Mutating an antibody Fv against a bacterial ESAT-6-like protein

The surface covered by the binder lay along the helices of a bacterial ESAT-6-like protein, where leucine, valine and alanine side chains sat among charged and polar ones. The binder was an antibody Fv with a heavy chain (HC) and a light chain (LC). All structures and binding outcomes here were computer predictions, not measurements.

Target sequence: MPSSHLPTEDLRRLASELGRAGRVNDEALAGLDRSLAALEVKWSGAAQEAFYRQFQSLRPQMARLGVHLQLVAQQVEALVQRFESVDRS

Starting design: VH: QVQLVQSGAEVKKPGASVKVSCKVSGYTFDIYVTHWVRQAPGKGLEWMGGFVPDFDIRIYAQKFQGRVTMTEDTSTDTAYMELSSLRSEDTAVYYCATSEIYGGQVRPFDPWGRGTLVTVSS VL: QSALTQPPSASGSPGQSVTISCTGTSSDVGGRDFISWYQQHPGKAPKLMIYEVSKPASGVPDRFSGSKSGNTASLTVSGLQAEDEADYYCSSGPNSPFNSVFGTGTKVTVL

In silico complex, binder last:
């Protein structure tokens, strides 16, 4: 009995934390996008272009992290759902 | 342009397995989901599951859990859906479709493959 | 997850308007901004018509429009034409990156 018990409450909490981390990351990225867009209107030249390229390199990495965190959260939720459905049958 | 080319029709006996392929070609999203949706004759659309090749993450509809496997060969950009322990009620057209993942949200299914008819009969 | 409820059929004469409902719950329709509509002609794959409740897909005529009120999304086809005779499906997902739910489907007949 104890050895086959899945800690579903802890797993749900983990999924919630992963999802929240992903949403915080996405919100931060959206804020950076808005700030950069506003800055591009007011700032030009070689230094601006160099800075913009650095952000363009960073942006995909942040976007991938946010998506990945939320997908893992979803996968943990699916695991919990699967065990609960088998346990009840 | 993104194009989805599916494998041809299949006839199977009950208890067998089927593996349908879907080749993804053209420009694709950086992160996308390949979905599998089936439609029994005269019936509606039924989502079976999806696979995200970038992260090797798959989620199956509960109804198909234990019978379905979704994979992708990234060297050929070909997605596969395998359904085991086939029954007559698994007779359907099986579609692949892609969607972009943006900001942790799945976008609409566009484009769709043309479908693969799988007939299960004794 | 239950399918979203659509009327099984709807009909209109050429030039008239037809509205198709798609009813769910607060978790799959009411609180969602990612409602899509698909058109399917016999023997063909579904085609995306409307996404994000009301945005037309590329190449879709402006006589196709979408809206949402409460737990019901709606597709309206105005200026009904013979080629609009098809099956129509709504789709929504919960607030998660992955799961999708289709409506039960509506057959539109042009009289």
């Amino acid at each position: 009995m104890p050895s086959s018990h899945l800690p579903t409450e802890d797993l749900r909490r983990l999924a919630s934390e992963l999802g929240r981390a992903g949403r915080v990351n996405d919100e931060a990225l959206a804020g950076l996008d808005r700030s950069l867009a506003a800055l591009e209107v007011k700032w030009s030249g070689a230094a601006q272009e160099a800075f913009y390229r650095q952000f363009q390199s960073l942006r995909p990495q942040m976007a991938r992290l946010g998506v990945h965190l939320q997908l893992v959260a979803q996968q943990v939720e699916a695991l919990v759902q699967r065990f609960e459905s088998v346990d009840r049958s | 342009q993104v194009q989805l080319v599916q494998s041809g029709a299949e006839v199977k006996k009950p208890g067998a397995s089927v593996k349908v392929s879907c080749k993804v070609s053209g420009y694709t999203f950086d992160i996308y989901v390949t979905h599998w949706v089936r439609q029994a004759p005269g019936k509606g659309l039924e989502w079976m599951g999806g696979f995200v090749p970038d992260f090797d993450i798959r989620i199956y509809a509960q109804k198909f859990q234990g019978r379905v496997t979704m994979t992708e060969d990234t060297s050929t950009d070909t997605a596969y859906m395998e359904l085991s322990s086939l029954r007559s009620e698994d007779t359907a057209v099986y579609y692949c479709a892609t969607s972009e993942i943006y900001g942790g949200q799945v976008r609409p299914f566009d484009p769709w493959g043309r479908g693969t008819l799988v007939t299960v009969s004794s | 997850q239950s399918a979203l409820t659509q009327p099984p059929s709807a009909s209109g004469s050429p030039g008239q308007s037809v509205t198709i409902s798609c009813t769910g719950t607060s978790s799959d329709v009411g609180g969602r901004d990612f409602i899509s509509w698909y058109q399917q002609h016999p023997g063909k794959a579904p085609k995306l018509m409307i996404y994000e409740v009301s945005k037309p897909a590329s190449g879709v005529p402006d006589r196709f429009s979408g809206s949402k009120s409460g737990n019901t999304a709606s597709l309206t086809v105005s200026g009904l034409q013979a080629e609009d005779e098809a099956d129509y499906y709504c789709s929504s997902g919960p607030n998660s990156p992955f799961n999708s739910v289709f409506g039960t489907g509506t057959k539109v007949t042009v009289l």

Residues are numbered sequentially along each chain, not by an antibody convention, and those without an HC or LC label belong to the target. Each trial was made on the best design so far, the incumbent, and compared with it. The first incumbent was the starting design, which could not be placed reliably on the target.

Trial 1 concerned HC F55R, in CDR-H2, and predicted binding worsened. An aromatic ring gave way to a flexible, positively charged side chain. Neither design had a dependable pose, so no contact could explain the loss, and the mutation was dropped.

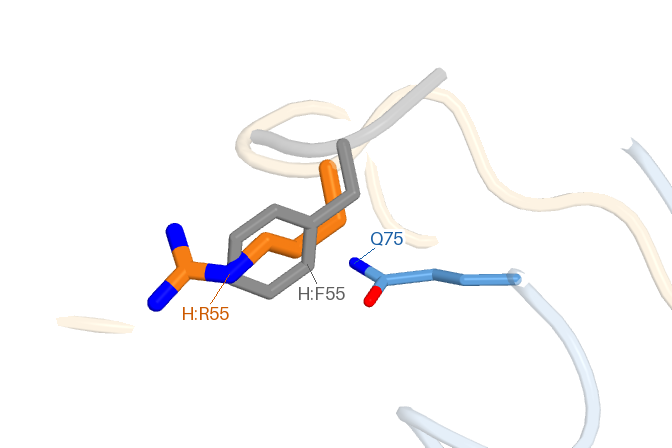
HC F55R near target Q75, with the old binder laid onto the new pose, the old side chain gray, the new one orange and target residues blue. The close-ups each come from a single predicted structure, whose polar contacts are dashed; the text counts only contacts that most of the models share.

With HC D54E, HC F55L and HC I59G in place, trial 2 was predicted to underperform the incumbent. These CDR-H2 mutations lengthened an acid, replaced a ring with a branched chain and removed a side chain. The pose remained uncertain, and the starting design stayed.

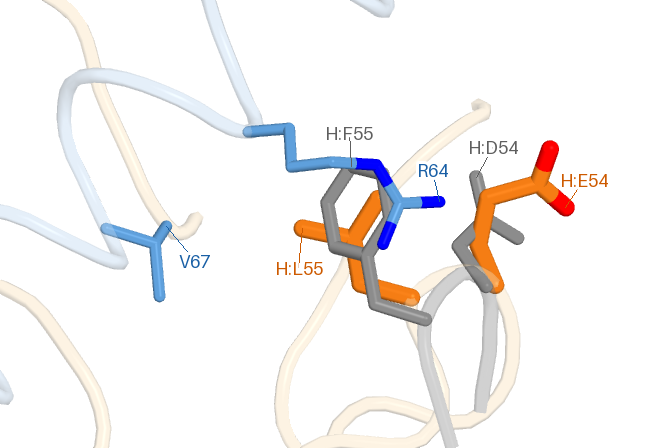
HC F55L and HC D54E near target R64 and V67, with the old binder laid onto the new pose.

In trial 3, the model suggested that HC F55L, HC I101D and HC Y102I left affinity lower than before. The set removed aromatic rings from CDR-H2 and CDR-H3 and put a charge in place of a hydrophobic residue. There were again no trustworthy contacts to interpret, and nothing was kept.

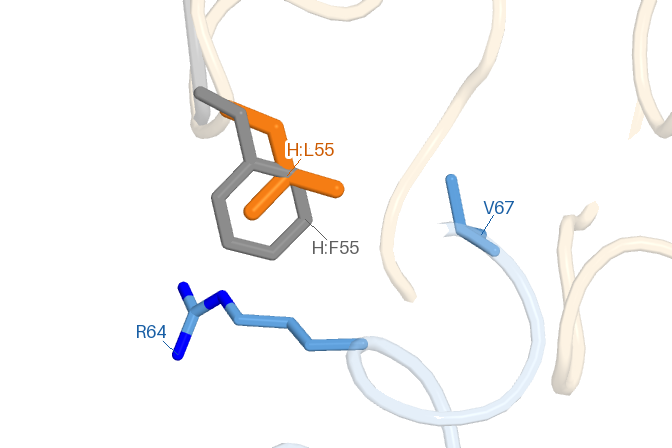
HC F55L near target R64 and V67, with the old binder laid onto the new pose.

Trial 4 indicated that if HC I57Y, HC G103Y and LC P97H were made, binding would probably improve. A credible pose now appeared. HC Y103, in CDR-H3, lay against target L29, A30 and D33 and hydrogen-bonded to D33. HC Y57 rested on target L71, and LC H97, in CDR-L3, on Q74. Tyrosine offers both a broad ring and a hydroxyl, which plausibly suited a patch with nonpolar side chains beside an acid, whereas glycine offers neither. The gain could not be assigned to any single mutation, and all three were carried forward.

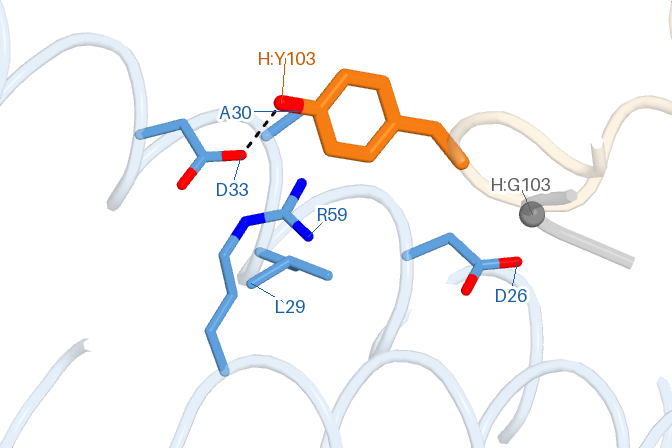
HC G103Y with target D26, L29, A30, D33 and R59.

In trial 5, HC V52I, LC S96K and LC H97K made for a binder predicted to be about equal to the incumbent, which stayed. HC I52 grazed target L71, where valine had made no lasting contact. LC K96 kept the serine's backbone hydrogen bond to Q74, and LC K97 lay against Q74 much as histidine had. LC K96 also brought its positive charge near target R23, so small gains and costs may have cancelled.

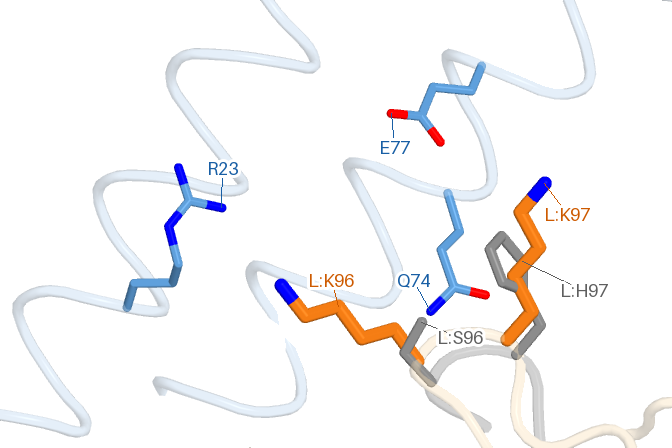
LC S96K and LC H97K with target R23, Q74 and E77.

Predicted binding with HC D54W, HC F55D and HC G104R, in trial 6, worsened sharply. In the incumbent, the backbone of HC D54 hydrogen-bonded to target R64, HC F55 spread across R64, V67, H68 and L71, and HC G104 brushed D26. The variant had no reliable pose and was discarded. Aspartate is costly to bury against valine and leucine, which offered one likely reason, though the added bulk at the other positions could also have mattered.

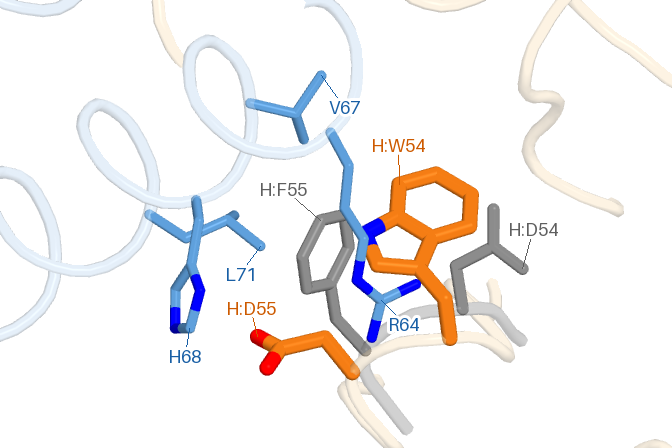
HC F55D and HC D54W with target R64, V67, H68 and L71, the variant laid onto the earlier pose.

Trial 7 combined HC V52I, LC V53A and LC S96K, and predicted binding improved. HC position 52 and LC position 53 made no steady contact before or after. LC K96 only skimmed target Q74, where serine had made a backbone hydrogen bond, and the backbone bond from HC D54 to R64 was lost too. The contacts did not explain the gain, but all three mutations entered the incumbent.

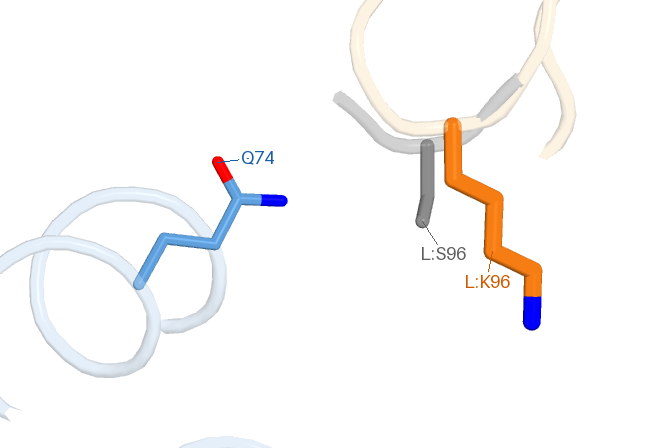
LC S96K with target Q74.

With HC D30N, HC D54L and LC K96R in place, trial 8 fell below the incumbent in predicted binding. HC D30, in CDR-H1, had formed a salt bridge with target R59 and touched A63, while HC D54 had paired with R64. LC K96 had been marginal. Neutralizing both acids may have weakened the attraction to these arginines, although the variant's pose was too uncertain to show it. The set was dropped.

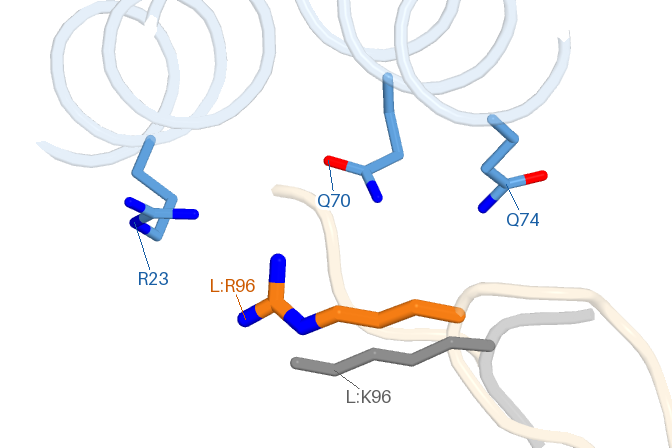
LC K96R with target R23, Q70 and Q74.

In trial 9, the model suggested that HC F55Y, HC Y57N and HC Y103W left affinity far lower. The ring over target V67 and H68 gained a hydroxyl, the ring on L71 became a small amide, and the tyrosine bonded to D33 became a larger indole. No convincing pose survived, and the incumbent stood. Aromatic residues may not have been interchangeable here, though losing the HC Y57 ring could equally have contributed.

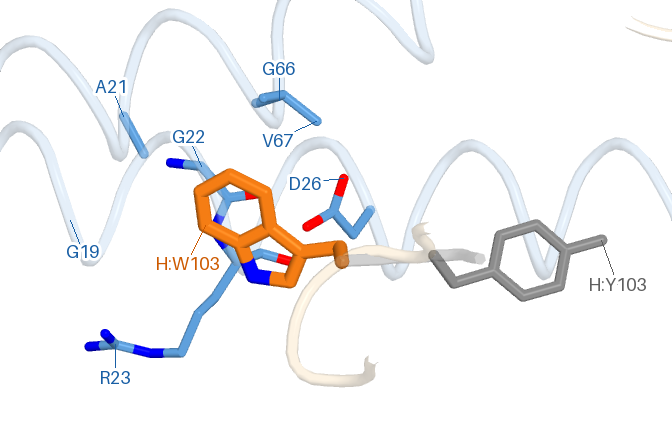
HC Y103W near target G22, R23, D26, G66 and V67, the variant laid onto the earlier pose.

If HC I31Y, HC Y103F and HC G104D were made, as in trial 10, binding would probably be severely compromised. HC I31 had sat against target V67, where tyrosine might have been too large. Phenylalanine at HC position 103 lacked the hydroxyl to bond with D33, and HC D104 put an acid where glycine had brushed the acidic D26. Without a dependable pose these causes remained conjecture, and the mutations were rejected.

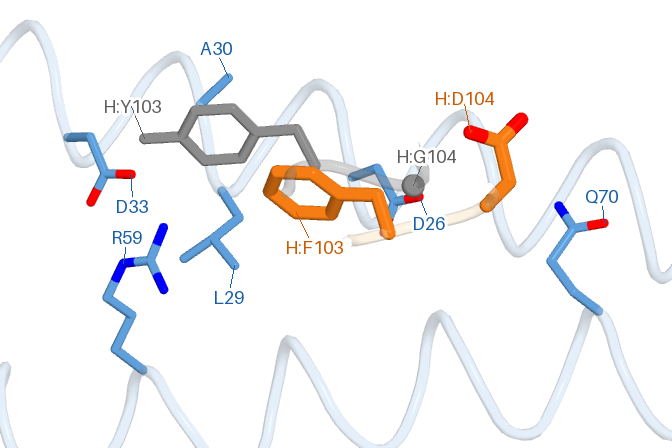
HC Y103F and HC G104D with target D26, L29, A30, D33, R59 and Q70.

In trial 11, HC F29D alone made for a better predicted binder. The phenylalanine, in CDR-H1, had no persistent contact with the target, whereas the aspartate lay against P60. The neighbouring HC D30 lost its salt bridge to R59, so that pairing appeared dispensable. Phenylalanine at this position often points into the antibody and supports the loop, and its replacement may have let the loop settle differently. The mutation was kept.

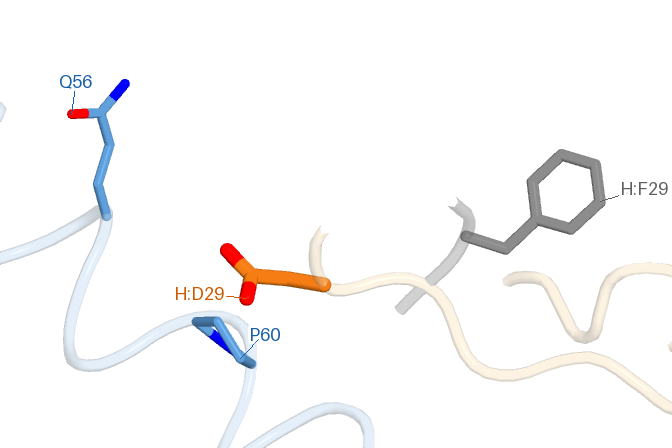
HC F29D with target Q56 and P60, the old binder laid onto the new pose.

Computed binding with HC F55Y, HC Y57F and HC G104T, in trial 12, worsened greatly. HC Y55 still covered target V67, H68 and L71 and now hydrogen-bonded to the backbone of R64, while HC F57 stayed on L71. HC T104 met G66, where glycine had grazed D26 and Q70. HC D29 left P60 and made a backbone hydrogen bond to R64, and LC H97 gained a bond to Q74. These contacts did not account for so large a loss, a reminder that new hydrogen bonds need not mean a better design. The incumbent remained.

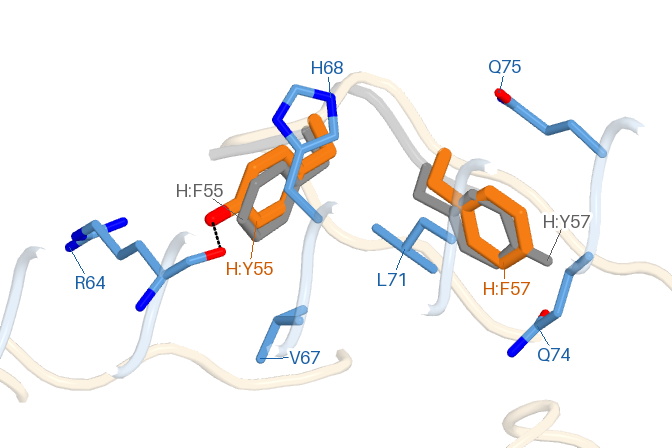
HC F55Y and HC Y57F with target R64, V67, H68, L71, Q74 and Q75.

Trial 13 concerned HC I31G, HC D54E and HC Y57F, and predicted binding fell steeply. HC I31 had lain against target R64 and V67, HC D54 had formed a salt bridge with R64, and HC Y57 had covered L71. Glycine removed a packing side chain, and glutamate kept the charge but extended its reach, so the fit around R64 may have suffered on both counts. The variant could not be placed reliably and was set aside.

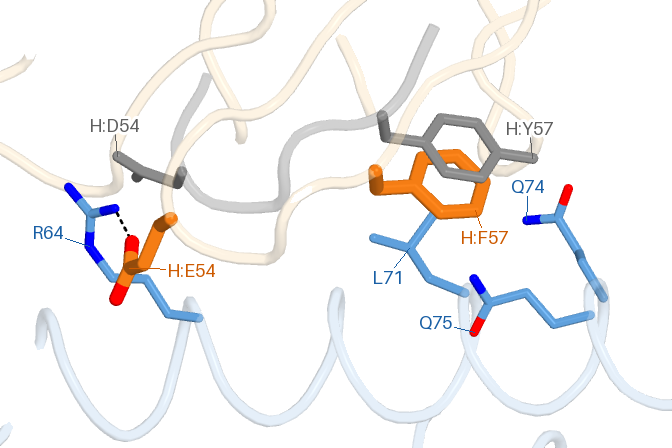
HC Y57F and HC D54E with target R64, L71, Q74 and Q75.

With HC I31M, HC F55L and LC F98N in place, trial 14 was predicted to trail the incumbent by a wide margin. The original residues all met the target helix between R64 and L71, with LC F98 resting on L71. Leucine and methionine are hydrophobic but differ in shape from what they replaced, and asparagine is small and polar. Poorer coverage of this strip was a plausible cause, though no firm pose emerged. None was retained.

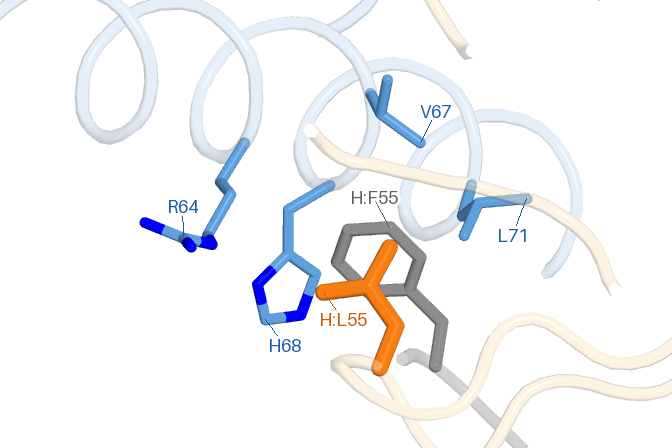
HC F55L with target R64, V67, H68 and L71.

In trial 15, the model suggested that HC Y57F, HC Y103G and LC V29T left affinity lower than before. HC F57 still lay on target L71 and also reached Q75, while LC position 29 stayed out of contact. Glycine at HC position 103 gave up the packing against L29, A30 and D33 and the hydrogen bonds to D33 and R59. That seemed the likeliest cause, although it was not isolated, and the incumbent was unchanged.

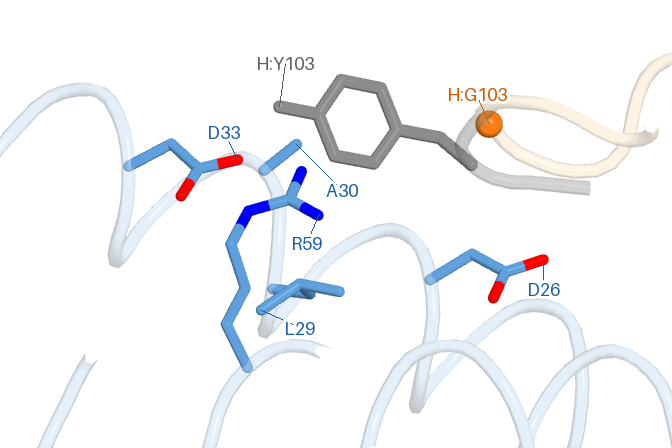
HC Y103G with target D26, L29, A30, D33 and R59.

Trial 16 indicated that if HC Y102I, LC G30R and LC H97K were made, binding would probably improve. The first two positions had no stable target contact in either design. LC K97 lightly touched Q74 and E77, where histidine had packed against Q74, and HC D54 regained its backbone hydrogen bond to R64. Lysine near the acidic E77 or a shift in loop shape might have helped, but the contacts gave no firm explanation. All three were carried forward.

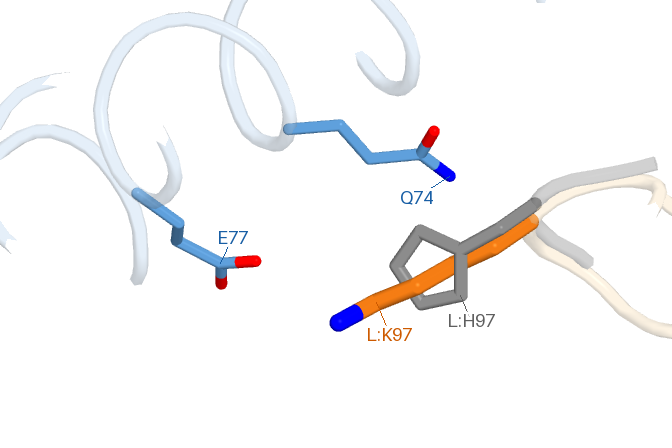
LC H97K with target Q74 and E77.

In trial 17, HC Y103N alone made for a far worse predicted binder. Asparagine hydrogen-bonded to target R59 but lost the tyrosine's packing against L29, A30 and D33 and its bond to D33. The backbone bond from HC D54 to R64 also disappeared. This mutation isolated the value of HC Y103, suggesting that a short polar group could not replace the ring's surface and reach. Tyrosine stayed.

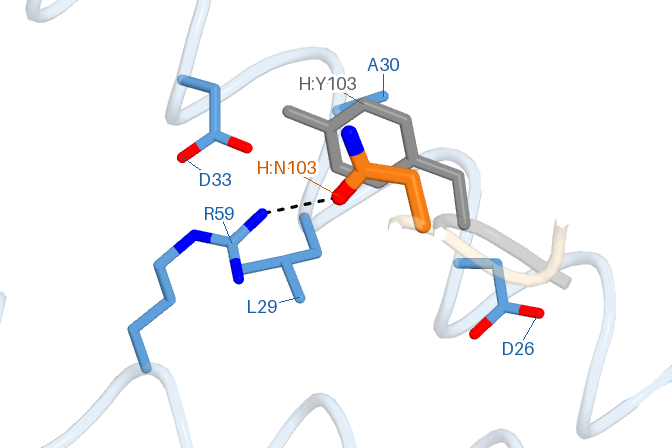
HC Y103N with target D26, L29, A30, D33 and R59.

Predicted binding with HC D29F, HC D54Y and HC Y103F, in trial 18, worsened drastically. The set reversed the favourable change beside target P60, removed the acid paired with R64 and deleted the hydroxyl directed at D33. Any of these could have contributed, and the variant, which lacked a credible pose, was dropped.

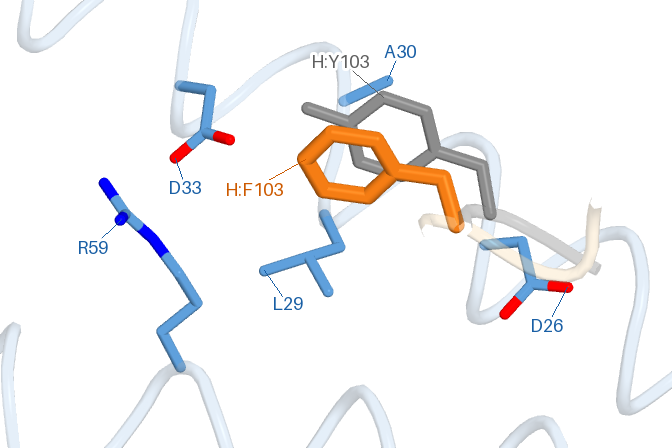
HC Y103F with target D26, L29, A30, D33 and R59.

The best design overall was that of trial 16. It carried HC F29D, HC V52I, HC I57Y, HC Y102I and HC G103Y, with LC G30R, LC V53A, LC S96K and LC P97K. Its predicted binding was far better than that of the starting design, and its interface was modelled with moderate confidence.

Final design: VH: QVQLVQSGAEVKKPGASVKVSCKVSGYTDDIYVTHWVRQAPGKGLEWMGGFIPDFDYRIYAQKFQGRVTMTEDTSTDTAYMELSSLRSEDTAVYYCATSEIIYGQVRPFDPWGRGTLVTVSS VL: QSALTQPPSASGSPGQSVTISCTGTSSDVRGRDFISWYQQHPGKAPKLMIYEASKPASGVPDRFSGSKSGNTASLTVSGLQAEDEADYYCSSGPNKKFNSVFGTGTKVTVL

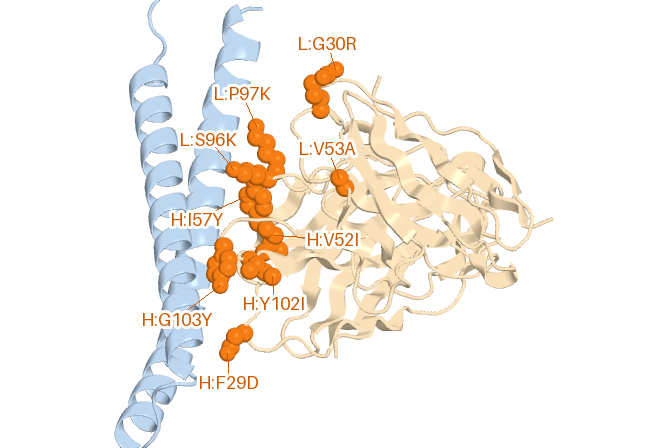
The final complex, with the target pale blue, the binder pale orange and side chains that differ from the start as orange spheres.

The predictions favoured hydrophobic coverage of target V67 and L71. HC F55 spanned both, HC I31 and HC I101 met V67, and HC I52, HC Y57 and LC F98 gathered around L71. They also favoured tyrosine at HC position 103, with its ring against L29 and A30 and its hydroxyl bonded to D33. Around these sat polar partners: an aspartate at HC position 54 for R64, another at HC position 29 against P60, and hydrogen bonds to Q74 from HC Y57 and the LC K96 backbone.

The clearest preferences, from single mutations, were for aspartate over phenylalanine at HC position 29, phenylalanine over arginine at HC position 55, and tyrosine over asparagine at HC position 103. Every set that replaced HC I31, HC D54, HC F55, HC Y57 or HC Y103 also fared worse, although the blame within a set could not be divided. The predictions thus argued against putting charge on the hydrophobic strip, removing the acid facing R64, or assuming that a similar side chain would serve at these positions.